Side-chain preferences of a nanobody modelled against a Nudix hydrolase domain

The starting design is a 121-residue nanobody that sits against several strands and neighbouring loops of a Nudix hydrolase domain-containing protein from Actinomycetaceae. All structures here are computed, and every effect on binding is a prediction drawn from them rather than a measurement.

Target sequence: MSVEKHASRAGDPSDKVRDSWLDEWSPDADGVPYRRAARVVVVDPEGRVLLVHGHDFDDIDHSWWFTVGGGLGDEGPREGAVRELREETGVSADPSRLVGPVLLRSDEFRFAARTVRQDEVFFVLAVSGEEARSARPGYDLTAAERETLDEFRWWSLAEIREAEAKGETFYPAGLADLVETWWPKWDGIVRNVTDRALE

Starting nanobody sequence: DVQLQESGGGSVQAGGSLTLSCTASGLDSDFYLMGWYRQAPGKERELIATITSGGTANYKDSVQGRFIITRDNTGDNTKSTVTLQMNRLKPEDTAVYYCNTRDFLSGEQTWGQGTRVTVSS

The two are predicted to dock like this:
């Protein structure tokens, strides 16, 4: 995700990458950049979750771990979720394999230069060991993603809890506890979260 | 398909309280967000509070701690009523308040006609 509030100069390559983020976002009714998004919680047979580390384009020290996914545009959530999964990891899945929606999240994210708003729908995908080993994290990233996405990593739930307790940021907060309600079998409850309400 | 009926509003002295209500009918899924925007004279519209179908609320900083959004889904699956309790009102809260719904799956939005709130100093 990138920022749009600083003054732009024609021909600056940084501004060109930053400006490509505009293509994913549209002003909400109050002018705040807004998108719908879909997320996929990818779980391997050992219960590890595939997460992405990203950072603020204008503040490298502002960083977090989150699930695979991104903006929908005019797509349905399942179709967009599997498209993002393929783009970010190379994993191809039929939309019918997604479990969910398991989680709704509506929140604002504060970057150094701007606040953005996102309505997210989360799905879970259990992959085989072969699918997990065959994944190609970073497979088909956009230029903007290459600038802000640092690393993909498989995390055990215990590792997530430990890192979060030590101050690393995960979205959604309490992700390991949420995953326990979805895997190995979803308890059937659609949950709702916001990280801003906890501040 | 979705229809909104707003109620509440009016005039109050600074420090007072008002309650707004919004009833959505025609909802065909549990994957929606309801809330309020407001627009003060000469200002841009702003989102001030939302609540998901599951009851998770979010607030703009300027109303946090003063406004409370709640929902009542008891009984009738075809209707959802959301209440905005506005406490310790300030003249700056004077605005037209618009109820809004957003569907997480389709992205469709529905707007109320607006409810005027006036806070006198």
């Amino acid at each position: 995700m990138s920022v749009e509030k600083h003054a732009s100069r024609a021909g600056d390559p940084s501004d060109k990458v930053r400006d490509s983020w505009l293509d994913e976002w549209s002003p909400d009714a109050d002018g705040v950049p807004y998108r719908r998004a879909a997320r996929v919680v990818v779980v391997d047979p050992e219960g590890r979750v595939l997460l992405v580390h990203g950072h603020d384009f204008d503040d490298i020290d502002h960083s977090w771990w989150f699930t695979v996914g991104g903006g929908l545009g005019d797509e349905g959530p399942r179709e967009g979720a599997v498209r993002e999964l393929r783009e970010e990891t190379g994993v191809s899945a039929d939309p019918s394999r997604l479990v969910g929606p398991v989680l709704l999240r509506s929140d604002e994210f504060r970057f150094a230069a701007r606040t953005v708003r996102q309505d997210e729908v989360f799905f879970v995908l259990a992959v085989s060991g072969e699918e997990a080993r065959s994944a190609r994290p970073g497979y088909d990233l956009t230029a903007a993603e290459r600038e802000t996405l640092d690393e993909f990593r498989w995390w055990s739930l215990a590792e997530i809890r430990e890192a979060e307790a030590k101050g690393e940021t995960f979205y959604p907060a309490g992700l390991a506890d949420l995953v326990e309600t979805w895997w190995p079998k979803w308890d059937g409850i659609v949950r709702n979260v916001t990280d801003r309400a906890l501040e | 398909d979705v229809q909104l009926q707003e109620s509440g509003g009016g005039s109050v002295q600074a420090g007072g309280s008002l309650t707004l209500s919004c009833t959505a009918s025609g909802l065909d899924s549990d994957f929606y967000l309801m809330g309020w925007y407001r627009q003060a004279p000469g200002k841009e519209r702003e989102l001030i509070a939302t609540i998901t179908s599951g009851g998770t609320a979010n607030y703009k900083d300027s109303v946090q701690g003063r406004f409370i959004i709640t929902r009542d889904n008891t009984g009738d699956n075809t209707k959802s009523t959301v209440t905005l309790q506005m406490n310790r009102l300030k003249p700056e809260d004077t605005a037209v308040y618009y109820c809004n719904t957003r569907d997480f799956l389709s992205g469709e939005q529905t707007w109320g006609q607006g409810t005027r709130v006036t806070v006198s100093s």

Numbering is sequential along each chain, not by an antibody scheme. In CDR1, Phe31 rests on the target's Pro101, Leu104 and Val190. CDR2 follows the target strand from Asn192 to Thr194, hydrogen bonding through Thr52, Thr56 and Asn58. In CDR3, Arg102 pairs with the target's Asp28 and Asp119, while Phe104 lies across the target's Leu104, Asp119, Glu120 and Val121. The framework also reaches the target loop around Asp30. Each mutant is built on the reference, meaning the best design so far, and compared with it.

The prediction for arginine in place of Leu105, in CDR3, is that binding falls sharply. The leucine hydrogen bonds through its backbone to the target's Arg36, whereas the mutant cannot be placed with confidence. Arginine could offer the same backbone bond, so the trouble may be a positive side chain beside a positive target residue.

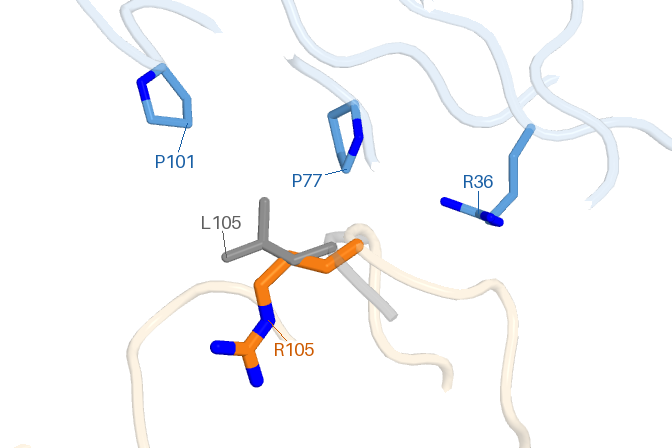
Arginine replacing Leu105, overlaid on the earlier pose near target Arg36, Pro77 and Pro101, with the old side chain gray, the new one orange and the target's residues blue. Throughout, dashed lines are the polar contacts of just the one model drawn; the discussion ignores those that don't recur across predictions.

For histidine in place of Asn58, in CDR2, the computed verdict is much worse binding. The asparagine hydrogen bonds to the target's Thr194, and no reliable pose emerges without it. A rigid ring plausibly fits this strand less well than a compact amide.

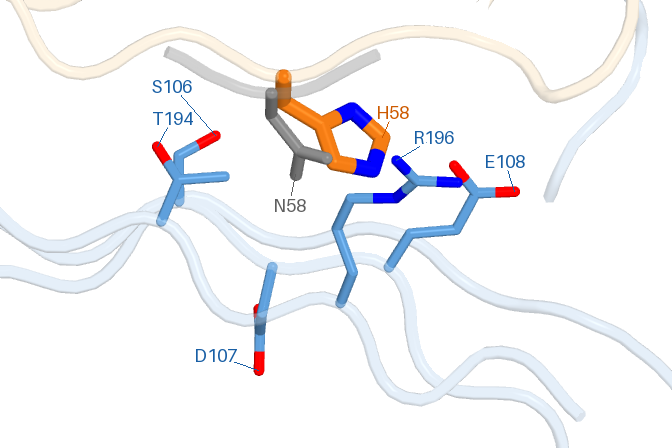
Histidine replacing Asn58, with target Ser106, Glu108, Thr194 and Arg196.

Grafting threonine in place of Asp103 onto the reference is predicted to loosen its grip greatly. This CDR3 aspartate only grazes the target's Arg36, yet the mutant has no dependable pose. So marginal a contact does not explain the result, though the aspartate might support the loop's shape.

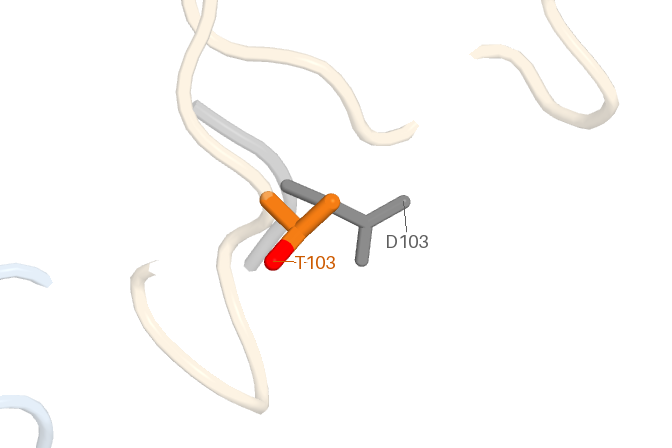
Threonine replacing Asp103, overlaid on the earlier pose, with no target residue close enough to draw.

With arginine in place of Gly54, isoleucine in place of Thr56 and lysine in place of Asn58, predicted binding is far lower. In the reference, Gly54 skims the target's Asn192, Thr56 lies along the strand from there to Thr194, and Asn58 bonds to that threonine. The mutant's placement is uncertain, and none of these CDR2 mutations can be blamed individually.

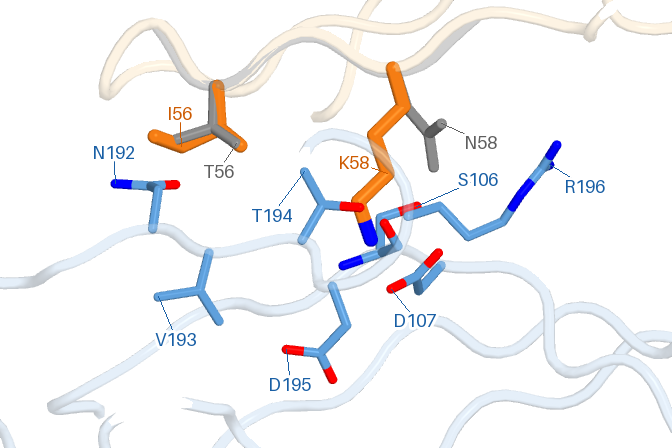
Isoleucine replacing Thr56 and lysine replacing Asn58, overlaid on the earlier pose beside target Asn192 to Arg196.

For tyrosine in place of Phe31, arginine in place of Gly54 and isoleucine in place of Thr56, the computed verdict is improved binding. The pose shifts. Tyr31 stays on the target's Pro101 and Val190, leaving the target's Leu104 to binder Leu33. Ile56 finds a hydrophobic partner in the target's Ile189 and bonds through its backbone to Asn192, while Arg54 merely brushes the target's Gly188. In the framework, Arg45 gains the target's Asp30 as Tyr37 loses Asp28 and Ala29. Credit cannot be divided, but the shared mutations suggest that Lys58 harmed the previous mutant, unless Tyr31 makes the difference. This mutant becomes the reference.

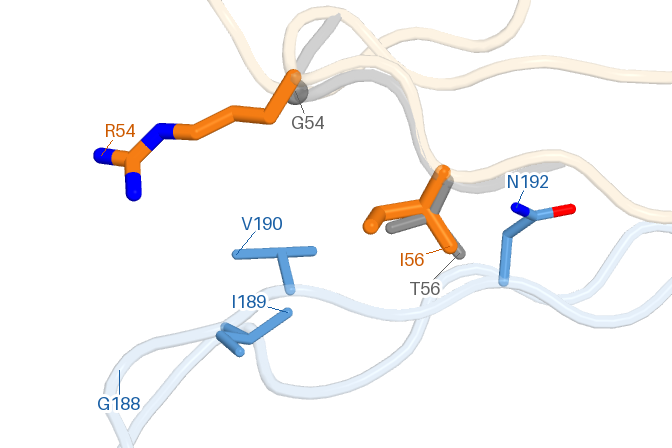
Isoleucine replacing Thr56 and arginine replacing Gly54, with the old binder overlaid on the new pose near target Gly188, Ile189, Val190 and Asn192.

Introducing asparagine in place of Leu33, arginine in place of Leu105 and asparagine in place of Gln109 is expected to weaken the hold severely. In a shifted pose, polar Asn33 hardly reaches the target's Leu104 and Asn192, which the leucine covered, and the shorter Asn109 loses the hydrogen bond to the target's Tyr34. Arg105 keeps the backbone bond to the target's Arg36 and adds contact with Pro77, but binder Arg45 loses its salt bridge to target Asp30. The losses apparently outweigh the gains.

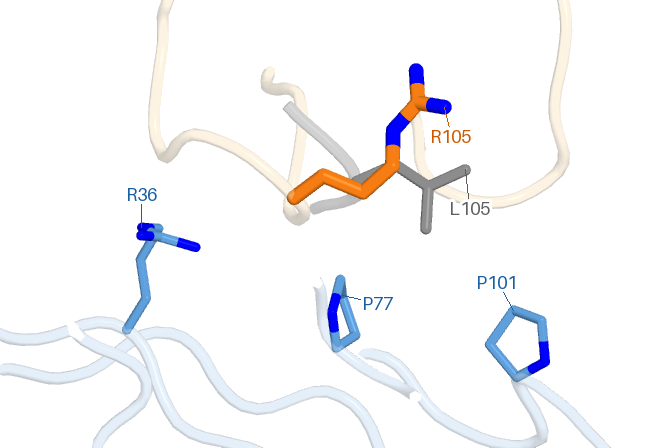
Arginine replacing Leu105, with target Arg36, Pro77 and Pro101.

The prediction for asparagine in place of Thr52, glutamine in place of Arg102 and serine in place of Leu105 is a steep fall in binding. No trustworthy pose remains. Thr52 had rested on the target's Asn192, Leu105 had bonded to its Arg36, and Arg102 had engaged its Ser106 and Asp119. Neutral glutamine cannot form the salt bridge to that aspartate, a likely cost, though not one tested separately.

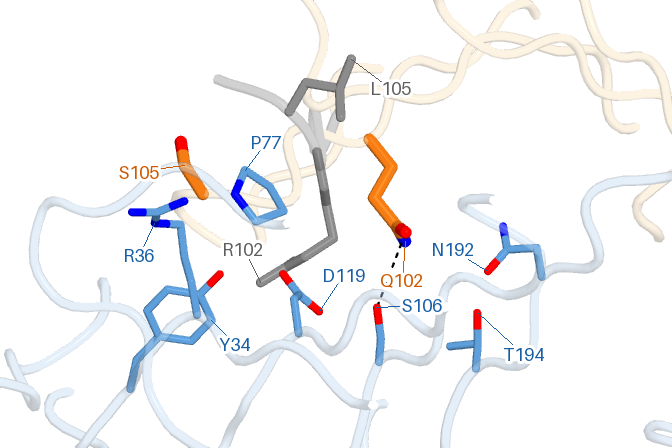
Glutamine replacing Arg102 and serine replacing Leu105, with target Tyr34, Arg36, Ser106 and Asp119.

For aspartate in place of Asn58, the computed verdict is improved binding. The aspartate keeps the hydrogen bonds to the target's Thr194, including its backbone, but gives up the bond to Asn192 and the packing along that strand. These contacts do not account for the gain. Aspartate preserves the size of asparagine, however, and its negative charge may suit the nearby target Arg196. It is carried into the reference.

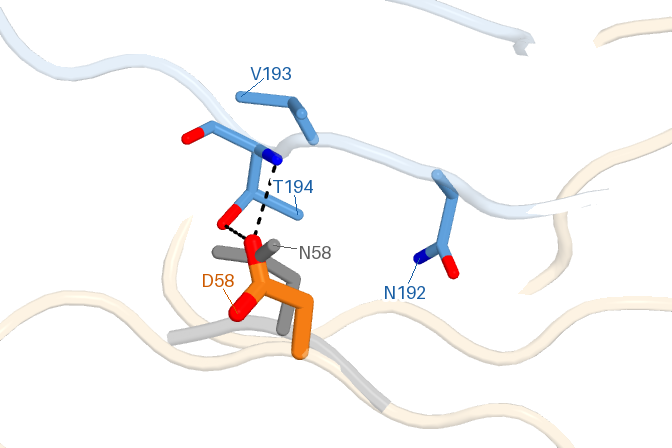
Aspartate replacing Asn58, with target Asn192, Val193 and Thr194.

Grafting arginine in place of Thr52 onto the reference is predicted to loosen its grip greatly. The arginine still lies on the target's Asn192 and adds packing and a backbone hydrogen bond at Val190, but binder Ile56 comes off the target's Ile189. The long, charged side chain seems to make its new contacts at a neighbour's expense.

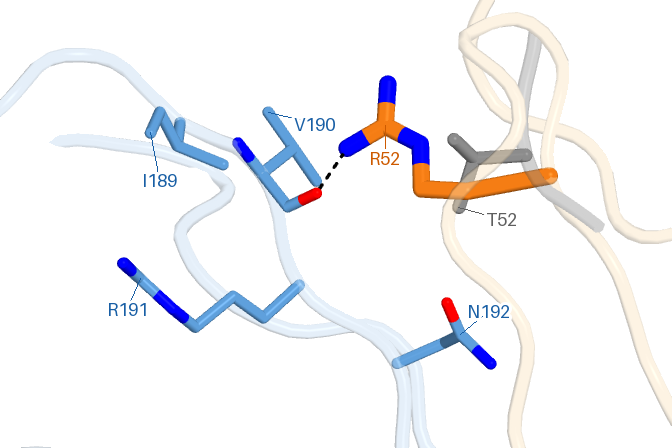
Arginine replacing Thr52, with target Ile189 to Asn192.

With valine in place of Phe104, predicted binding is far lower. The CDR3 ring spans the target's Leu104, Arg105, Asp119 and Glu120, and the mutant finds no convincing pose. Valine is also hydrophobic, so what is missing is probably the reach and flat face of the aromatic ring.

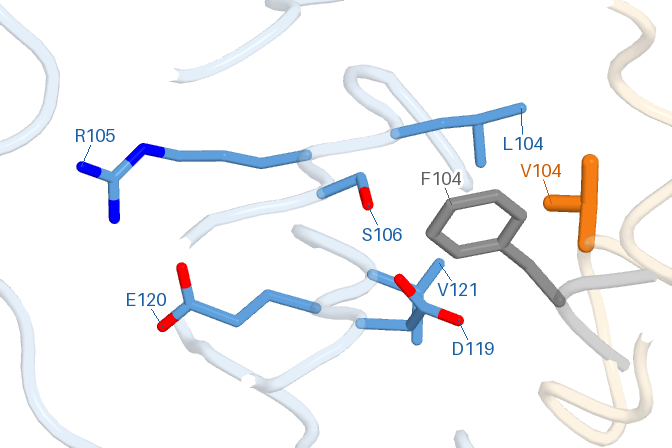
Valine replacing Phe104, overlaid on the earlier pose near target Leu104, Arg105, Asp119 and Glu120.

For leucine in place of Ile56, the computed verdict is improved binding. Where isoleucine touched the target's Ile189, leucine lies against Arg191 and makes a backbone hydrogen bond to Asn192. The two side chains are isomers, so shape is the likely cause: branching farther from the backbone may let CDR2 settle against the strand. Leu56 joins the reference.

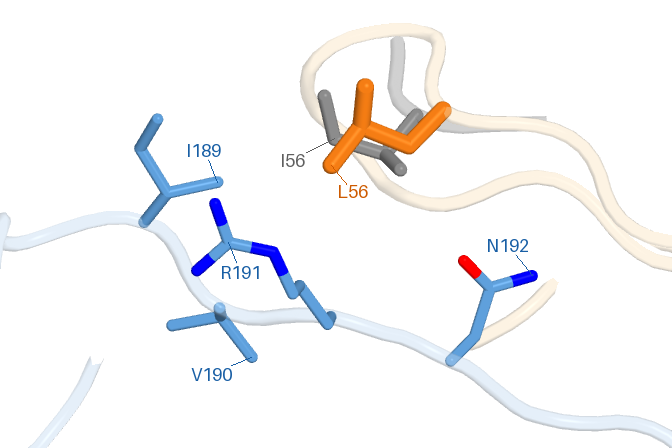
Leucine replacing Ile56, with target Ile189 to Asn192.

Introducing serine in place of Thr52, serine in place of Gly107 and arginine in place of Gln109 is expected to weaken the hold severely. The pose becomes uncertain. Serine lacks the methyl group of the threonine that rests on the target's Asn192, Gly107 had only skirted the target's Arg36, and Gln109 had bonded to the target's Tyr34 and Asp119. An arginine might seem suited to that aspartate, but any benefit is hidden in this combination.

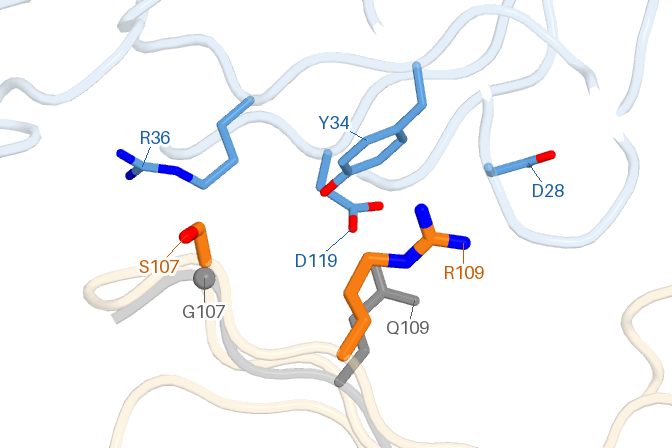
Arginine replacing Gln109 and serine replacing Gly107, with target Asp28, Tyr34, Arg36 and Asp119.

The prediction for proline in place of Thr50, isoleucine in place of Leu56 and valine in place of Phe104 is that binding falls sharply. No firm placement is found. Proline lacks the hydroxyl available to Thr50, which bonds to the target's Asn192. The other mutations undo the favourable leucine and again remove the CDR3 ring, so the proline's own effect is unknown.

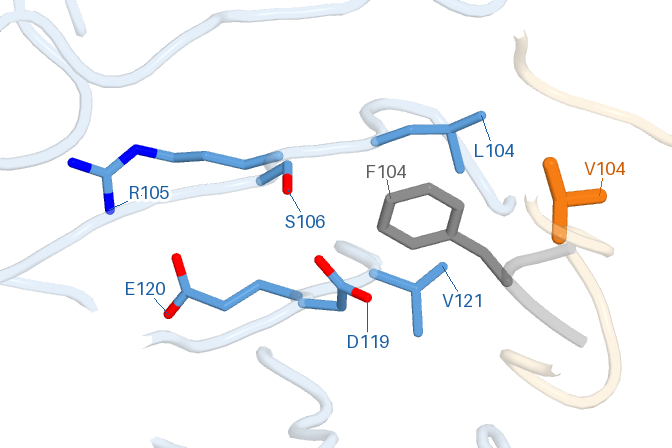
Valine replacing Phe104, overlaid on the earlier pose near target Leu104 to Ser106 and Asp119 to Val121.

For aspartate in place of Tyr31, methionine in place of Leu33 and asparagine in place of Thr52, the computed verdict is much worse binding. The original residues together cover the target's Pro101, Leu104, Val190 and Asn192, and the mutant lacks a reliable pose. Putting a charge against this largely nonpolar patch is a plausible cause, although the other mutations may contribute.

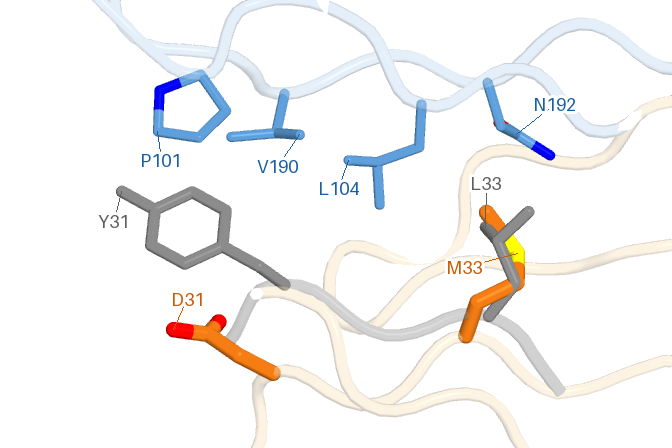
Aspartate replacing Tyr31 and methionine replacing Leu33, overlaid on the earlier pose near target Pro101, Leu104, Val190 and Asn192.

Grafting tryptophan in place of Thr52, threonine in place of Asp58 and glutamine in place of Ser106 onto the reference is predicted to loosen its grip. As the pose shifts, Trp52 covers the target's Leu104 and Asn192 and bonds to Thr194, while binder Leu33 loses its hold on that leucine and asparagine. Thr58 merely rests on the target's Thr194, without the aspartate's hydrogen bonds or the salt bridge to target Arg196 present in this reference. Gln106 remains peripheral. New bonds from binder Arg102 and Gln109 to the target's Asp28 apparently do not compensate.

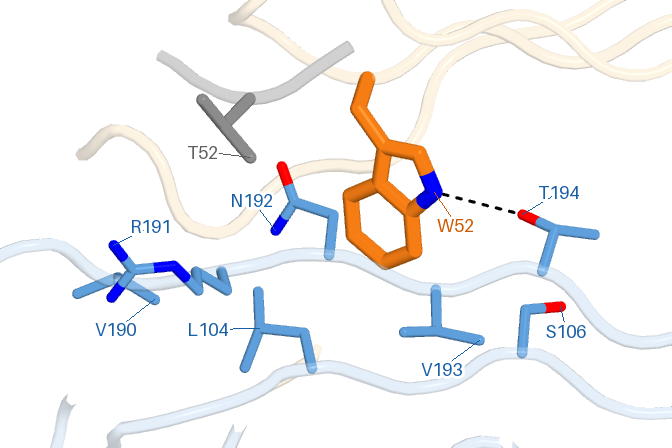
Tryptophan replacing Thr52, with target Leu104, Asn192 and Thr194.

With phenylalanine in place of Tyr31, tyrosine in place of Arg102 and asparagine in place of Phe104, predicted binding is far lower. The mutant cannot be confidently positioned. Phenylalanine already occupied the site on the target's Pro101 and Val190 in the starting design. Suspicion therefore falls on CDR3, which loses both the charge that pairs with the target's Asp119 and the ring that covers it.

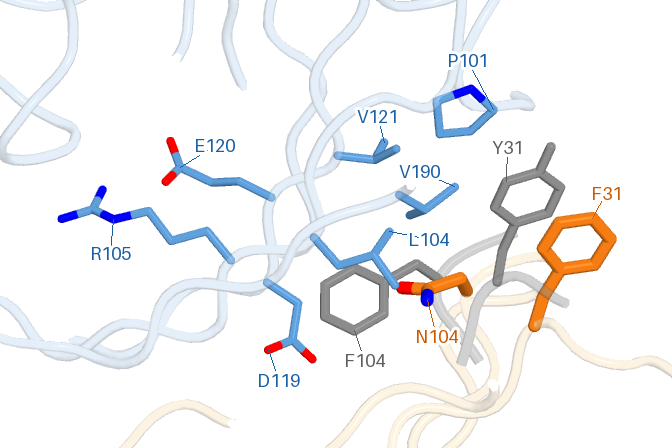
Asparagine replacing Phe104 and phenylalanine replacing Tyr31, overlaid on the earlier pose near target Pro101, Leu104, Asp119 and Val190.

For aspartate in place of Tyr32, glutamine in place of Asp58 and methionine in place of Tyr59, the computed verdict is much worse binding. No dependable pose results. Both tyrosines have little contact with the target, whereas Asp58 engages the target's Thr194 and Arg196. A longer, neutral side chain there is the natural suspect, though the tyrosines could matter to the nanobody's own structure.

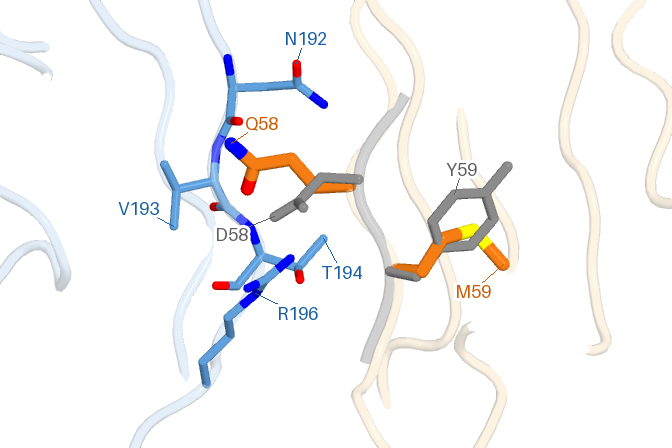
Glutamine replacing Asp58 and methionine replacing Tyr59, overlaid on the earlier pose near target Asn192, Val193, Thr194 and Arg196.

Introducing valine in place of Ile51, asparagine in place of Tyr59 and alanine in place of Gly107 is expected to weaken the hold severely. The CDR2 positions lose their faint contacts with the target. Ala107 now presses on the target's Arg36, and binder Leu105 loses its backbone bond to that residue. The added methyl may crowd the loop, but its effect is not isolated.

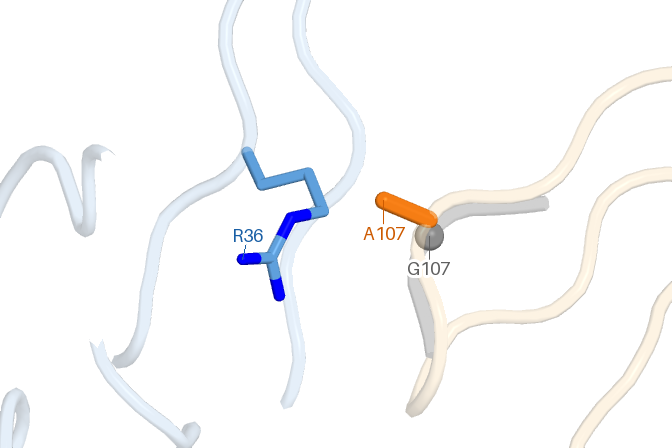
Alanine replacing Gly107, with target Arg36.

The best design overall carries Tyr31, Arg54, Leu56 and Asp58. It has a confidently modelled interface and is predicted to bind far better than the starting design.

Final nanobody sequence: DVQLQESGGGSVQAGGSLTLSCTASGLDSDYYLMGWYRQAPGKERELIATITSRGLADYKDSVQGRFIITRDNTGDNTKSTVTLQMNRLKPEDTAVYYCNTRDFLSGEQTWGQGTRVTVSS

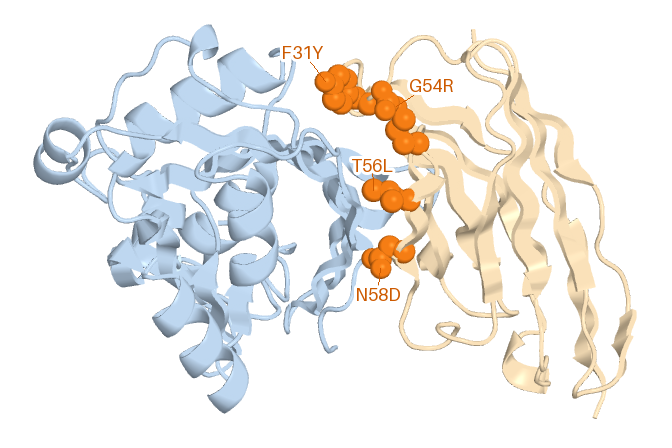
The whole final complex, with the target pale blue, the binder pale orange and the side chains that differ from the start as orange spheres.

The predictions favor a binder that fits closely along the target strand from Arg191 to Thr194. The clearest preferences are leucine at binder position 56, its backbone bonded to the target's Asn192, and aspartate at 58, bonded to the target's Thr194 and paired with Arg196. Threonines at 50 and 52 complete this contact. In CDR3, the large aromatic Phe104 is favored over the target's Leu104, Arg105, Asp119 and Glu120, and Asp103 is best kept despite its slight contact.

Evidence from combined mutations is less direct. It supports an aromatic residue at binder position 31 and leucine at 33 on the target's nonpolar patch, a positive Arg102 against target Asp119, and Gln109 bonded to target Tyr34 and Asp119. The predictions disfavor arginine at binder positions 52 and 105, histidine at 58, a small side chain at 104 and, more tentatively, anything that disturbs the backbone bond from binder Leu105 to the target's Arg36.